# Side-chain replacements in a minibinder against an HK97 gp10 family phage protein

The target was an HK97 gp10 family phage protein from Hyphomicrobiales.

Target sequence: MANDGLDDLMKAFDRVKKAPRDAVLKALATSAESIASTQRALAPEDTGALKDSITVTLPGQSTPPYSQPGGNRVAGDNEVIITVGDTDTRYPHLVEYGTSKTDAQPFFWPGFRLQRKRAQQRIDRAGRKALRDAWDGKSSE

Starting binder sequence: MRRYRLVPNVPAFPPEAVDRLPEPVRRRMRDAAERLGDPEPNPGEAFLEALEGADPETRRELVEAVEEAQGGPLRLTGSLSVEEEDDD

Co-folded model of the target and the binder:
């Protein structure tokens, strides 16, 4: 098995495959934190525990208890999950959607909407930069 | 491998629950989707747009309909995913 030019080419292909994914996932996590920060800023002021329960769950990790139907969920390999709710804050959806006695005070979905375009732009830039750097041999592996 | 695309954030209700929604609710979602200017927005975005334009009574009706269709409370959970486009 020759390890000269072919081996170098195979290594370049591996960098090109891996580096953009890693960079994009990092940008995804950063975007999710920006969304969560916006949600915390929009949350009603008298709901400090609610703001504290806004959680970003990284790929492969589990969301907090009471944040999902049935308890919790594990984020996929290419997924970041943003949730509100935990053991100490179980009913934030009543704040968002309102009840028969209480008007809605939306914060969660507006936070997503306000940051959506910026998140896509961040992911696009991170992926293109990482691909270019990996192809040029500048990857930070 | 070409690029990654951000998958939209949506309320966490199953896509199959849309078929169980009452027609008046689906109509409101379609009207909302037209306001978004996207002929095929995902059901979650259409639902959120319908909620934003609704008075309190209509908002409660929309949320209750979704909760009945999915058999549970409409939790605050959303995701950001990336889809790898495999362009071989």
């Amino acid at each position: 098995m020759a390890n000269d030019g072919l081996d170098d080419l195979m290594k370049a292909f591996d960098r090109v495959k891996k580096a953009p994914r890693d960079a994009v996932l990092k940008a995804l996590a950063t975007s999710a934190e920006s969304i969560a920060s916006t949600q915390r800023a929009l949350a009603p002021e008298d709901t400090g525990a609610l703001k504290d329960s806004i959680t970003v769950t990284l790929p492969g990790q589990s969301t907090p208890p009471y944040s999902q139907p049935g308890g919790n969920r594990v984020a996929g390999d290419n997924e970041v999950i943003i949730t509100v709710g935990d053991t100490d804050t179980r009913y934030p959806h009543l704040v968002e959607y309102g009840t028969s006695k209480t008007d809605a005070q939306p914060f969660f979905w507006p936070g997503f909407r306000l940051q959506r375009k910026r998140a896509q732009q961040r992911i696009d830039r991170a992926g293109r930069k990482a691909l270019r750097d990996a192809w040029d041999g500048k990857s930070s592996e | 491998m070409r690029r990654y695309r951000l998958v939209p954030n949506v309320p966490a209700f199953p896509p199959e629950a849309v078929d169980r929604l009452p027609e008046p609710v689906r109509r409101r979602m379609r009207d909302a989707a037209e306001r978004l200017g996207d002929p095929e927005p995902n059901p979650g975005e259409a639902f959120l747009e319908a909620l934003e334009g609704a008075d309190p009574e209509t908002r409660r009706e929309l949320v209750e309909a979704v909760e009945e269709a999915q058999g549970g409370p409409l939790r605050l959970t959303g995701s950001l995913s990336v889809e790898e486009e495999d362009d071989d």

Every structure and outcome described here was computed, and none rests on a binding measurement.

## Step 1: Gly78Leu

The replacement Gly78Leu, in the binder's second strand, was predicted to improve binding. Glycine had offered only a backbone hydrogen bond to target Ile82. Leucine kept that bond and laid its side chain against target Phe108, Trp109 and Phe112, although binder Leu80 lost its contact with target Ala32 and Phe112. The gain probably came from covering an aromatic patch that glycine, with no side chain, could not reach. This design became the incumbent, the best so far and the basis for the next step.

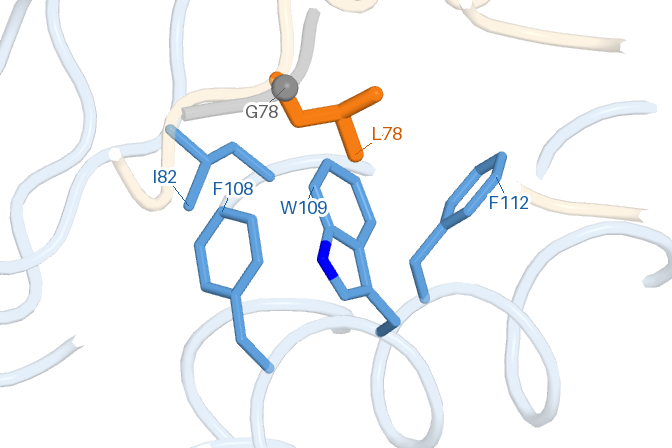
Gly78Leu, with the old residue in gray, the new one in orange, and target Ile82, Phe108, Trp109 and Phe112 in blue. The close-ups each come from a single predicted structure, whose polar contacts are dashed; the text counts only contacts that most of the models share.

## Step 2: Glu67Tyr and Leu76Phe

Together, Glu67Tyr and Leu76Phe were far inferior by the score, and the incumbent stayed. In a binder loop, Leu76 had nestled among target Val84, Pro92, His93, Glu96, Tyr97, Phe107 and Phe108. Phenylalanine kept most of these neighbours and reached Trp109, but lost Phe107 and the backbone hydrogen bond to Val84. Tyr67, in the binder's fourth helix, found no lasting contact. The ring may have fitted poorly in a site suited to leucine, though neither replacement was tested alone.

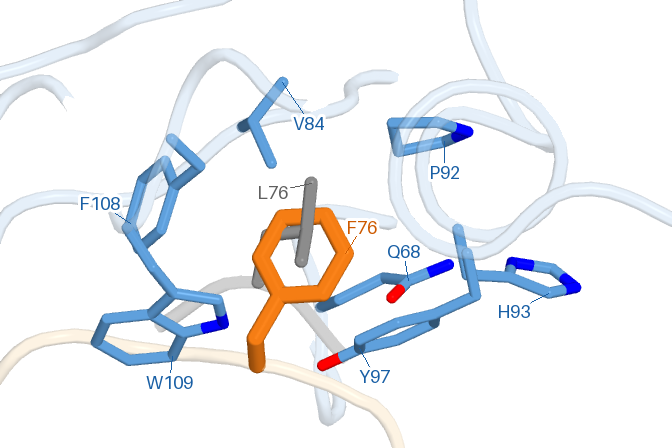
Leu76Phe among target Val84, Pro92, His93, Tyr97, Phe108 and Trp109.

## Step 3: Thr77Val

Thr77Val left predicted binding essentially unchanged and was not kept. In the binder's second strand, threonine had hydrogen-bonded to target Gln68. Valine, similar in shape but lacking the hydroxyl, still lay against Gln68 and also touched target Thr83. The added packing may have offset the lost bond.

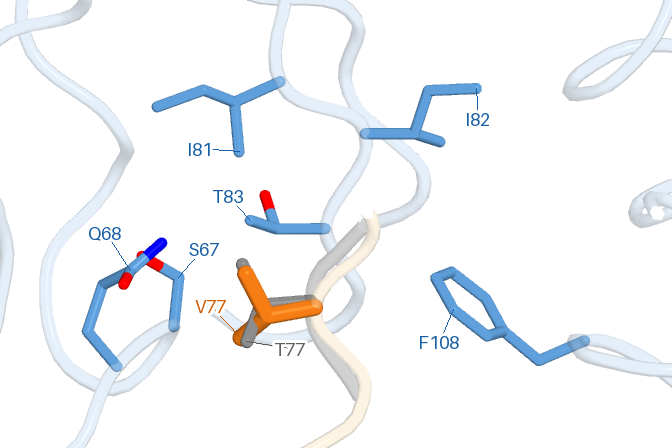
Thr77Val near target Gln68, Ile82 and Thr83.

## Step 4: Val63Thr and Pro73Ser

The pair Val63Thr and Pro73Ser was predicted to impair binding and was discarded. Thr63, in the binder's fourth helix, rested on target Tyr97 as valine had. Binder Ser73 preserved proline's contact with target His93 and added a hydrogen bond to it. These contacts did not explain the setback. Burying a hydroxyl or loosening the loop by removing proline could each have carried a cost.

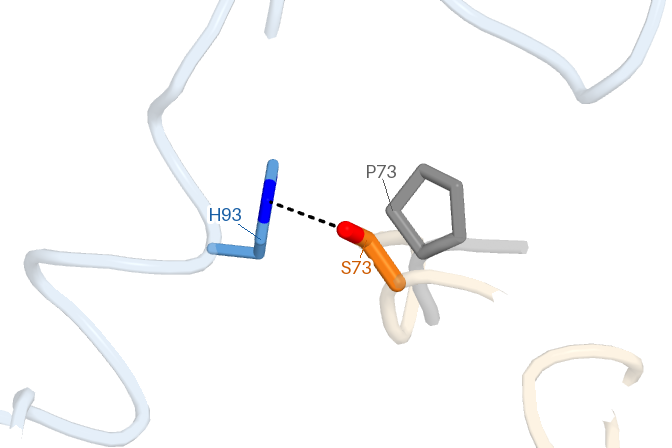
Pro73Ser beside target His93.

## Step 5: Glu45Met and Leu48Phe

With Glu45Met and Leu48Phe, both in the binder's third helix, the design was superior by the score. Met45 exchanged a salt bridge to target Arg116 for nonpolar contact with target Trp109 and Phe112. Phe48 retained leucine's contact with Trp109 and extended to target Tyr97.

Broader coverage of these aromatic residues plausibly outweighed the loss of the salt bridge and of the backbone bond between binder Leu76 and target Val84. The share due to each replacement was unknown, and both entered the incumbent.

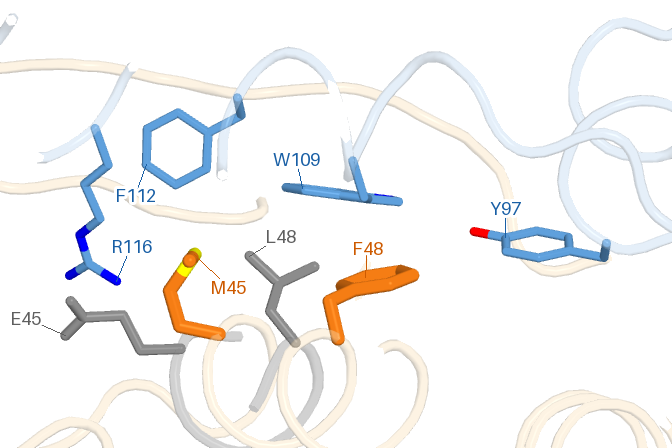
Leu48Phe and Glu45Met with target Tyr97, Trp109, Phe112 and Arg116.

## Step 6: Glu68Arg and Gln70Asn

Glu68Arg and Gln70Asn were jointly predicted to improve binding, and both were carried forward. Neither position, in the binder's fourth helix, touched the target consistently before or after. Elsewhere, binder Phe47 gained contact with target Tyr97, binder Phe48 reached target Phe108, and binder Glu49 hydrogen-bonded to target Trp109, while some contacts around binder Leu76 disappeared. Any benefit was presumably indirect, and the contacts did not establish its cause.

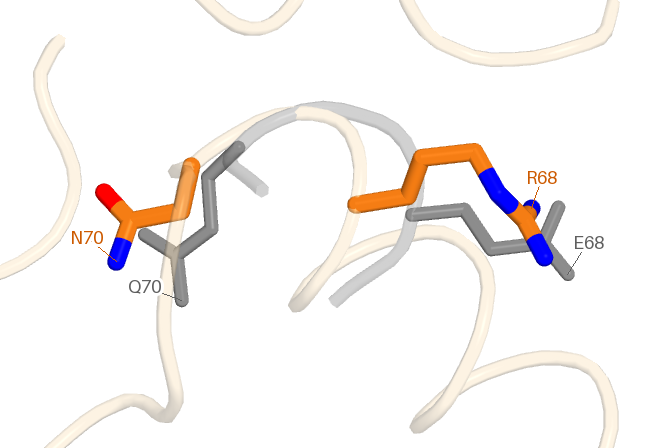
Glu68Arg and Gln70Asn, with no target residue near enough to be drawn.

## Step 7: Glu52Ala and Leu80Tyr

Combining Glu52Ala with Leu80Tyr was predicted to impair binding severely, so neither was kept. Alanine removed the salt bridge from a binder loop to target Arg113. In the binder's second strand, Leu80 had fitted against target Leu28, Ala32 and Ile82. Tyrosine maintained the backbone bond to target Val80 but traded Ala32 for Ile35 and Phe112.

Farther away, binder Arg3 lost its salt bridge to target Asp124. The missing charge pairs, a bulky hydroxyl-bearing ring in a nonpolar site, or both could have been responsible.

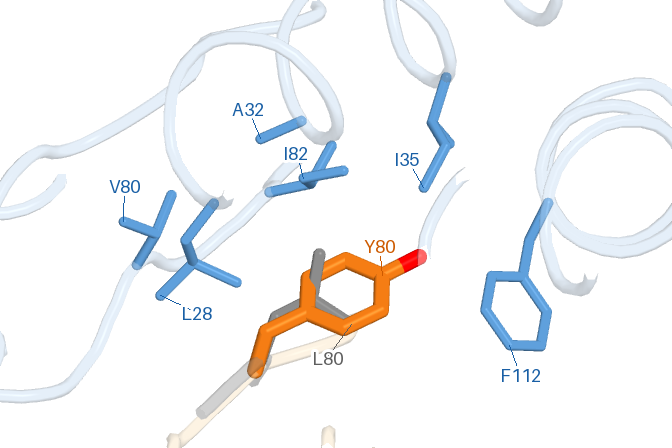
Leu80Tyr with target Leu28, Ala32, Ile35, Val80, Ile82 and Phe112.

## Step 8: Leu6Ser and Leu80Met

The design carrying Leu6Ser and Leu80Met was inferior by the score and was set aside. In the binder's first strand, serine added a hydrogen bond to target Gln120 but gave up leucine's packing against Gln120 and Ile123. Methionine touched target Leu28 and Ile35 while losing Ala32 and Ile82. The new polar bond apparently could not make up for the nonpolar contacts surrendered.

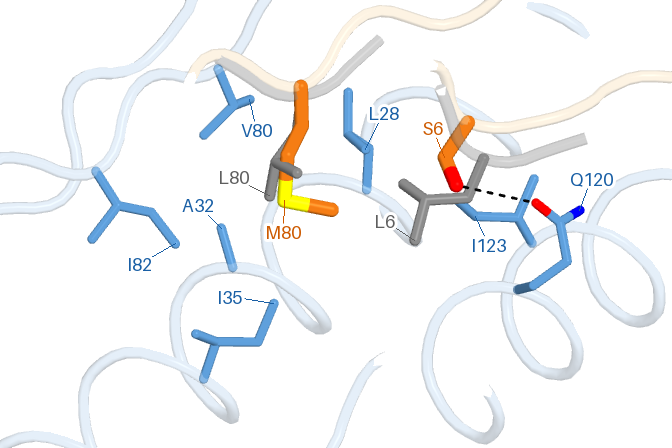
Leu80Met and Leu6Ser with target Leu28, Ile35, Ile82, Gln120 and Ile123.

## Step 9: Arg59Val and Leu76Arg

Arg59Val with Leu76Arg was predicted to impair binding, leaving the incumbent in place. Val59, in the binder's fourth helix, lost arginine's contact with target Ala104 and only grazed Tyr97. Binder Arg76 kept the backbone bond to target Val84 and hydrogen-bonded to Tyr97, but no longer packed against Pro92, Glu96, Tyr97 or Phe107. A charged group probably suited this largely nonpolar pocket poorly, although the other replacement may have contributed.

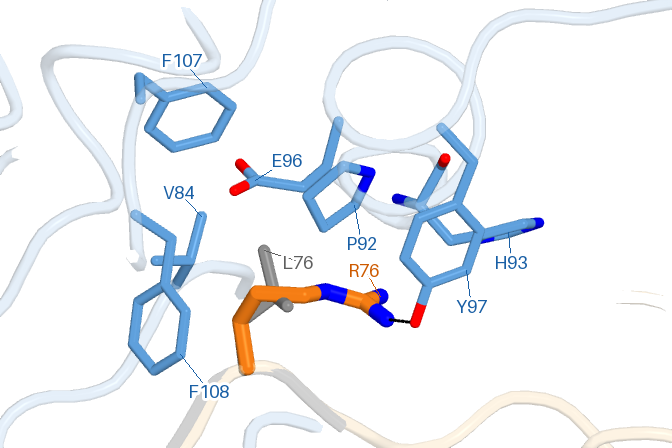
Leu76Arg among target Val84, Pro92, His93, Glu96, Tyr97, Phe107 and Phe108.

## Step 10: Val10Ile and Pro73Gly

By the score, Val10Ile and Pro73Gly left the design level with the incumbent, and they were not adopted. Both lay in binder loops. The larger isoleucine settled against target Trp109, which valine had only brushed, whereas glycine gave up most of proline's contact with target His93. The effects may have cancelled, or both may have been small.

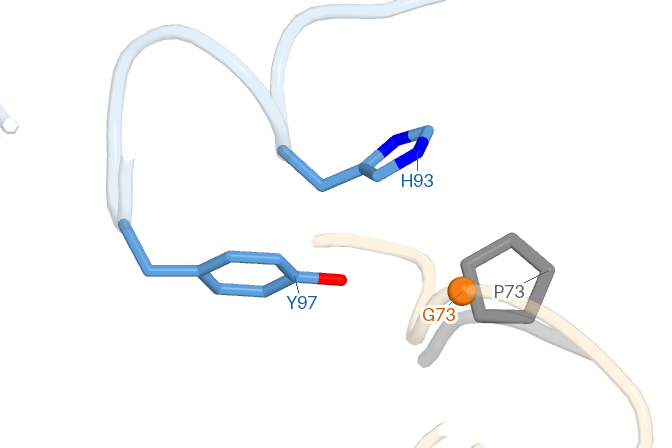
Pro73Gly near target His93 and Tyr97.

## Step 11: Met1Gln and Phe48Gln

Met1Gln and Phe48Gln made no appreciable difference to predicted binding, so the incumbent remained. The binder's first residue went from a glancing contact with target Arg128 to no stable contact. Binder Gln48 lost the ring's packing against target Tyr97 and Phe108, but stayed against Trp109 and hydrogen-bonded to both Tyr97 and Trp109. Tyrosine and tryptophan carry polar groups on their rings, which may have let an amide stand in for an aromatic partner.

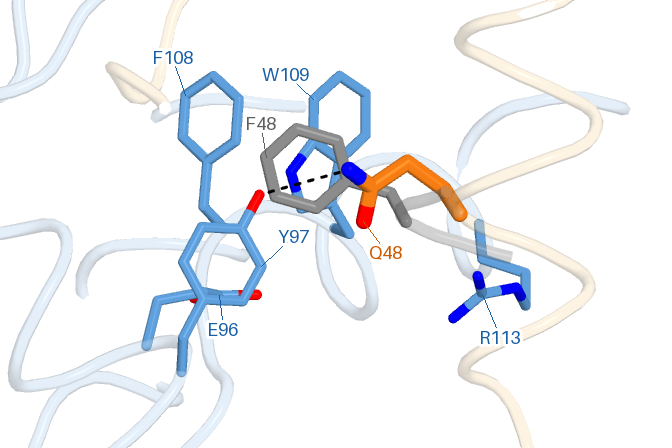
Phe48Gln with target Tyr97, Phe108 and Trp109.

## Step 12: Arg2Glu and Leu80Phe

The combination of Arg2Glu and Leu80Phe proved far inferior by the score and was dropped. In the binder's first strand, Arg2 had only skimmed target Asp124, Arg128 and Leu131, and glutamate made no persistent contact. Binder Phe80 behaved like the earlier tyrosine, leaving target Ala32 for Ile35 and Phe112, and binder Arg3 again parted from target Asp124. The resemblance suggested that ring bulk mattered more than tyrosine's hydroxyl, though an effect of the charge reversal could not be excluded.

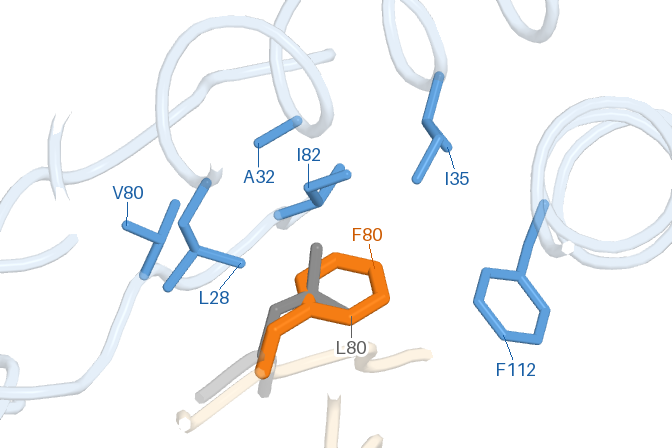
Leu80Phe with target Leu28, Ala32, Ile35, Val80, Ile82 and Phe112.

## Step 13: Arg59Gln and Leu80Ile

Introducing Arg59Gln and Leu80Ile was predicted to impair binding, and neither was retained. Binder Gln59 made only marginal contact with target Glu96, Tyr97 and Ala104. Isoleucine preserved the backbone bond to target Val80 and the contact with Leu28, but lost Ala32 and Ile82. Because isoleucine matches leucine in size and branches closer to the backbone, the lost contacts hinted that shape mattered here as well as volume.

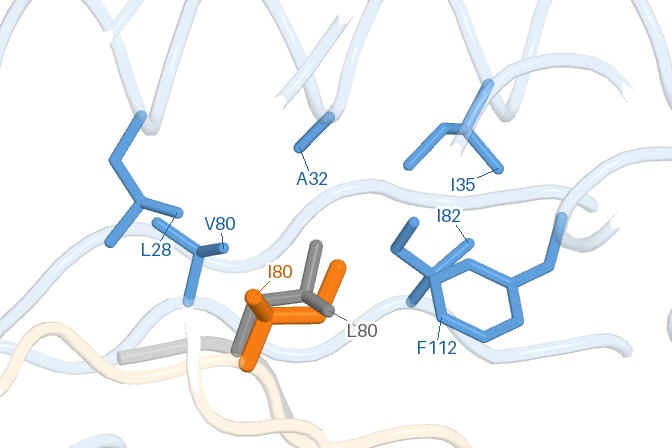
Leu80Ile beside target Leu28, Ala32, Val80 and Ile82.

## Step 14: Glu67Thr

Glu67Thr was neutral by the score, and the incumbent stood. Glutamate, in the binder's fourth helix, had scarcely reached target Tyr97, and the shorter threonine had no regular partner on the target. There seemed to be little interaction to lose at this edge of the interface.

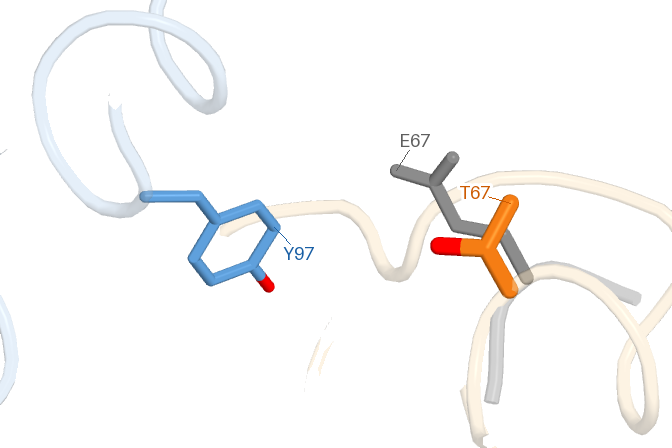
Glu67Thr near target Tyr97.

## Step 15: Arg28Leu

Predicted binding stayed about the same with Arg28Leu, which was not carried forward. Neither side chain at this position in the binder's second helix engaged the target steadily. That probably explained why exchanging a charge for a hydrophobic group mattered so little.

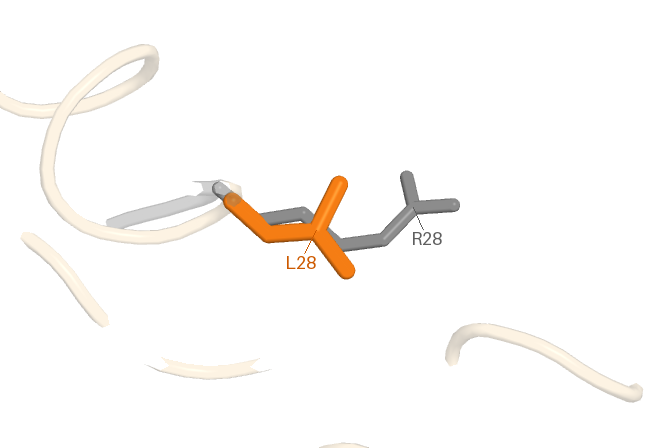
Binder Arg28Leu, with no target residue close enough to appear.

## Step 16: Arg75Tyr

Arg75Tyr roughly tied with the incumbent by the score and was passed over. From its binder loop, arginine had lain against target Gln68 and Pro69 and hydrogen-bonded to the backbone of target Arg90. Tyrosine lost that bond but spread along the target loop from Tyr66 to Pro69, apparently an even trade. The salt bridge between binder Arg3 and target Asp124 also vanished, so its loss alone was unlikely to explain the earlier setbacks.

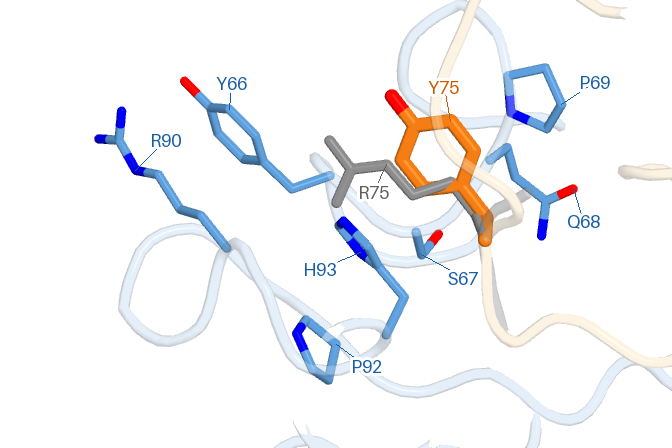
Arg75Tyr with target Tyr66, Ser67, Gln68, Pro69 and Arg90.

## Step 17: Arg59Val and Leu80Val

Pairing Arg59Val with Leu80Val gave a design inferior by the score, and the incumbent was retained. Binder Val59 leaned on target Tyr97 in place of Ala104. Binder Val80 touched target Leu28 and Val80 and kept its backbone bond, but fell short of target Ala32 and Ile82. The smaller side chain probably underfilled the site, although its effect could not be separated from that of Arg59Val.

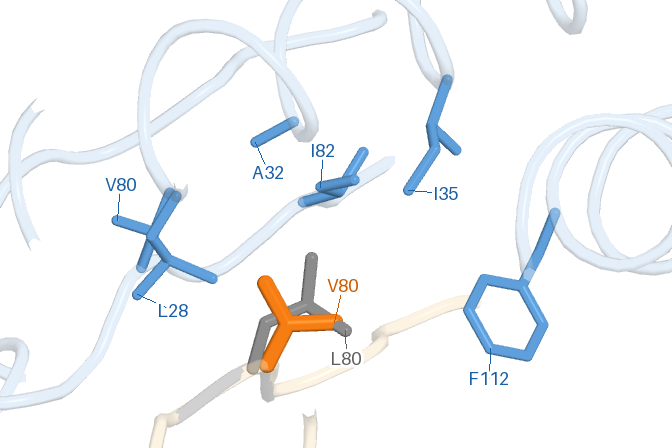
Binder Leu80Val with target Leu28, Ala32, Val80 and Ile82.

## The final design

The best design was the incumbent from step 6, carrying Glu45Met, Leu48Phe, Glu68Arg, Gln70Asn and Gly78Leu. It was far superior to the starting design by the score, and its interface was predicted with confidence.

Final binder sequence: MRRYRLVPNVPAFPPEAVDRLPEPVRRRMRDAAERLGDPEPNPGMAFFEALEGADPETRRELVEAVERANGGPLRLTLSLSVEEEDDD

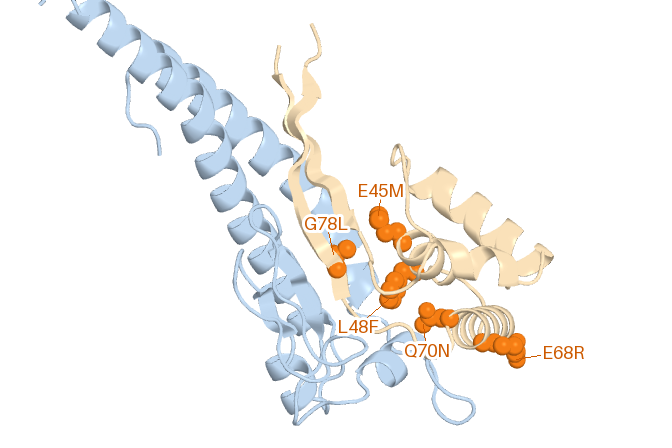
The whole final complex, with the target in pale blue, the binder in pale orange, and side chains that differ from the start as orange spheres.

## What this target wants from a binder

The predictions favored a binder that paired its backbone with target Val80, Ile82 and Val84 and presented leucines at binder positions 80, 78 and 76. Leu78, against target Phe108 and Phe112, was the only improvement isolated by a single replacement. Every design that altered binder Leu76 or Leu80 fared worse, although each also carried a second change.

The predictions also favored covering target Tyr97, Phe108 and Trp109 from the binder's third helix. Methionine at position 45 with phenylalanine at 48 served well, and a hydrogen-bonding glutamine at 48 appeared tolerable. Around this core, binder Leu6 supplied nonpolar contact with target Ile123, binder Val63 rested on target Tyr97, and the acidic binder residues Glu49 and Glu52 paired with target Arg113. Binder Arg68 and Asn70 were favored as a pair, for no evident reason.

The binder changes to avoid, as far as paired replacements could show, were chiefly aromatic rings at positions 76 and 80, which accompanied the largest predicted losses. Also disfavored were designs with arginine at 76, with methionine, isoleucine or valine at 80, or with Thr63 and Ser73 together. Added bulk or an extra hydrogen bond was not enough in itself, and the predictions seemed to reward side chains whose shape matched the target's nonpolar surfaces.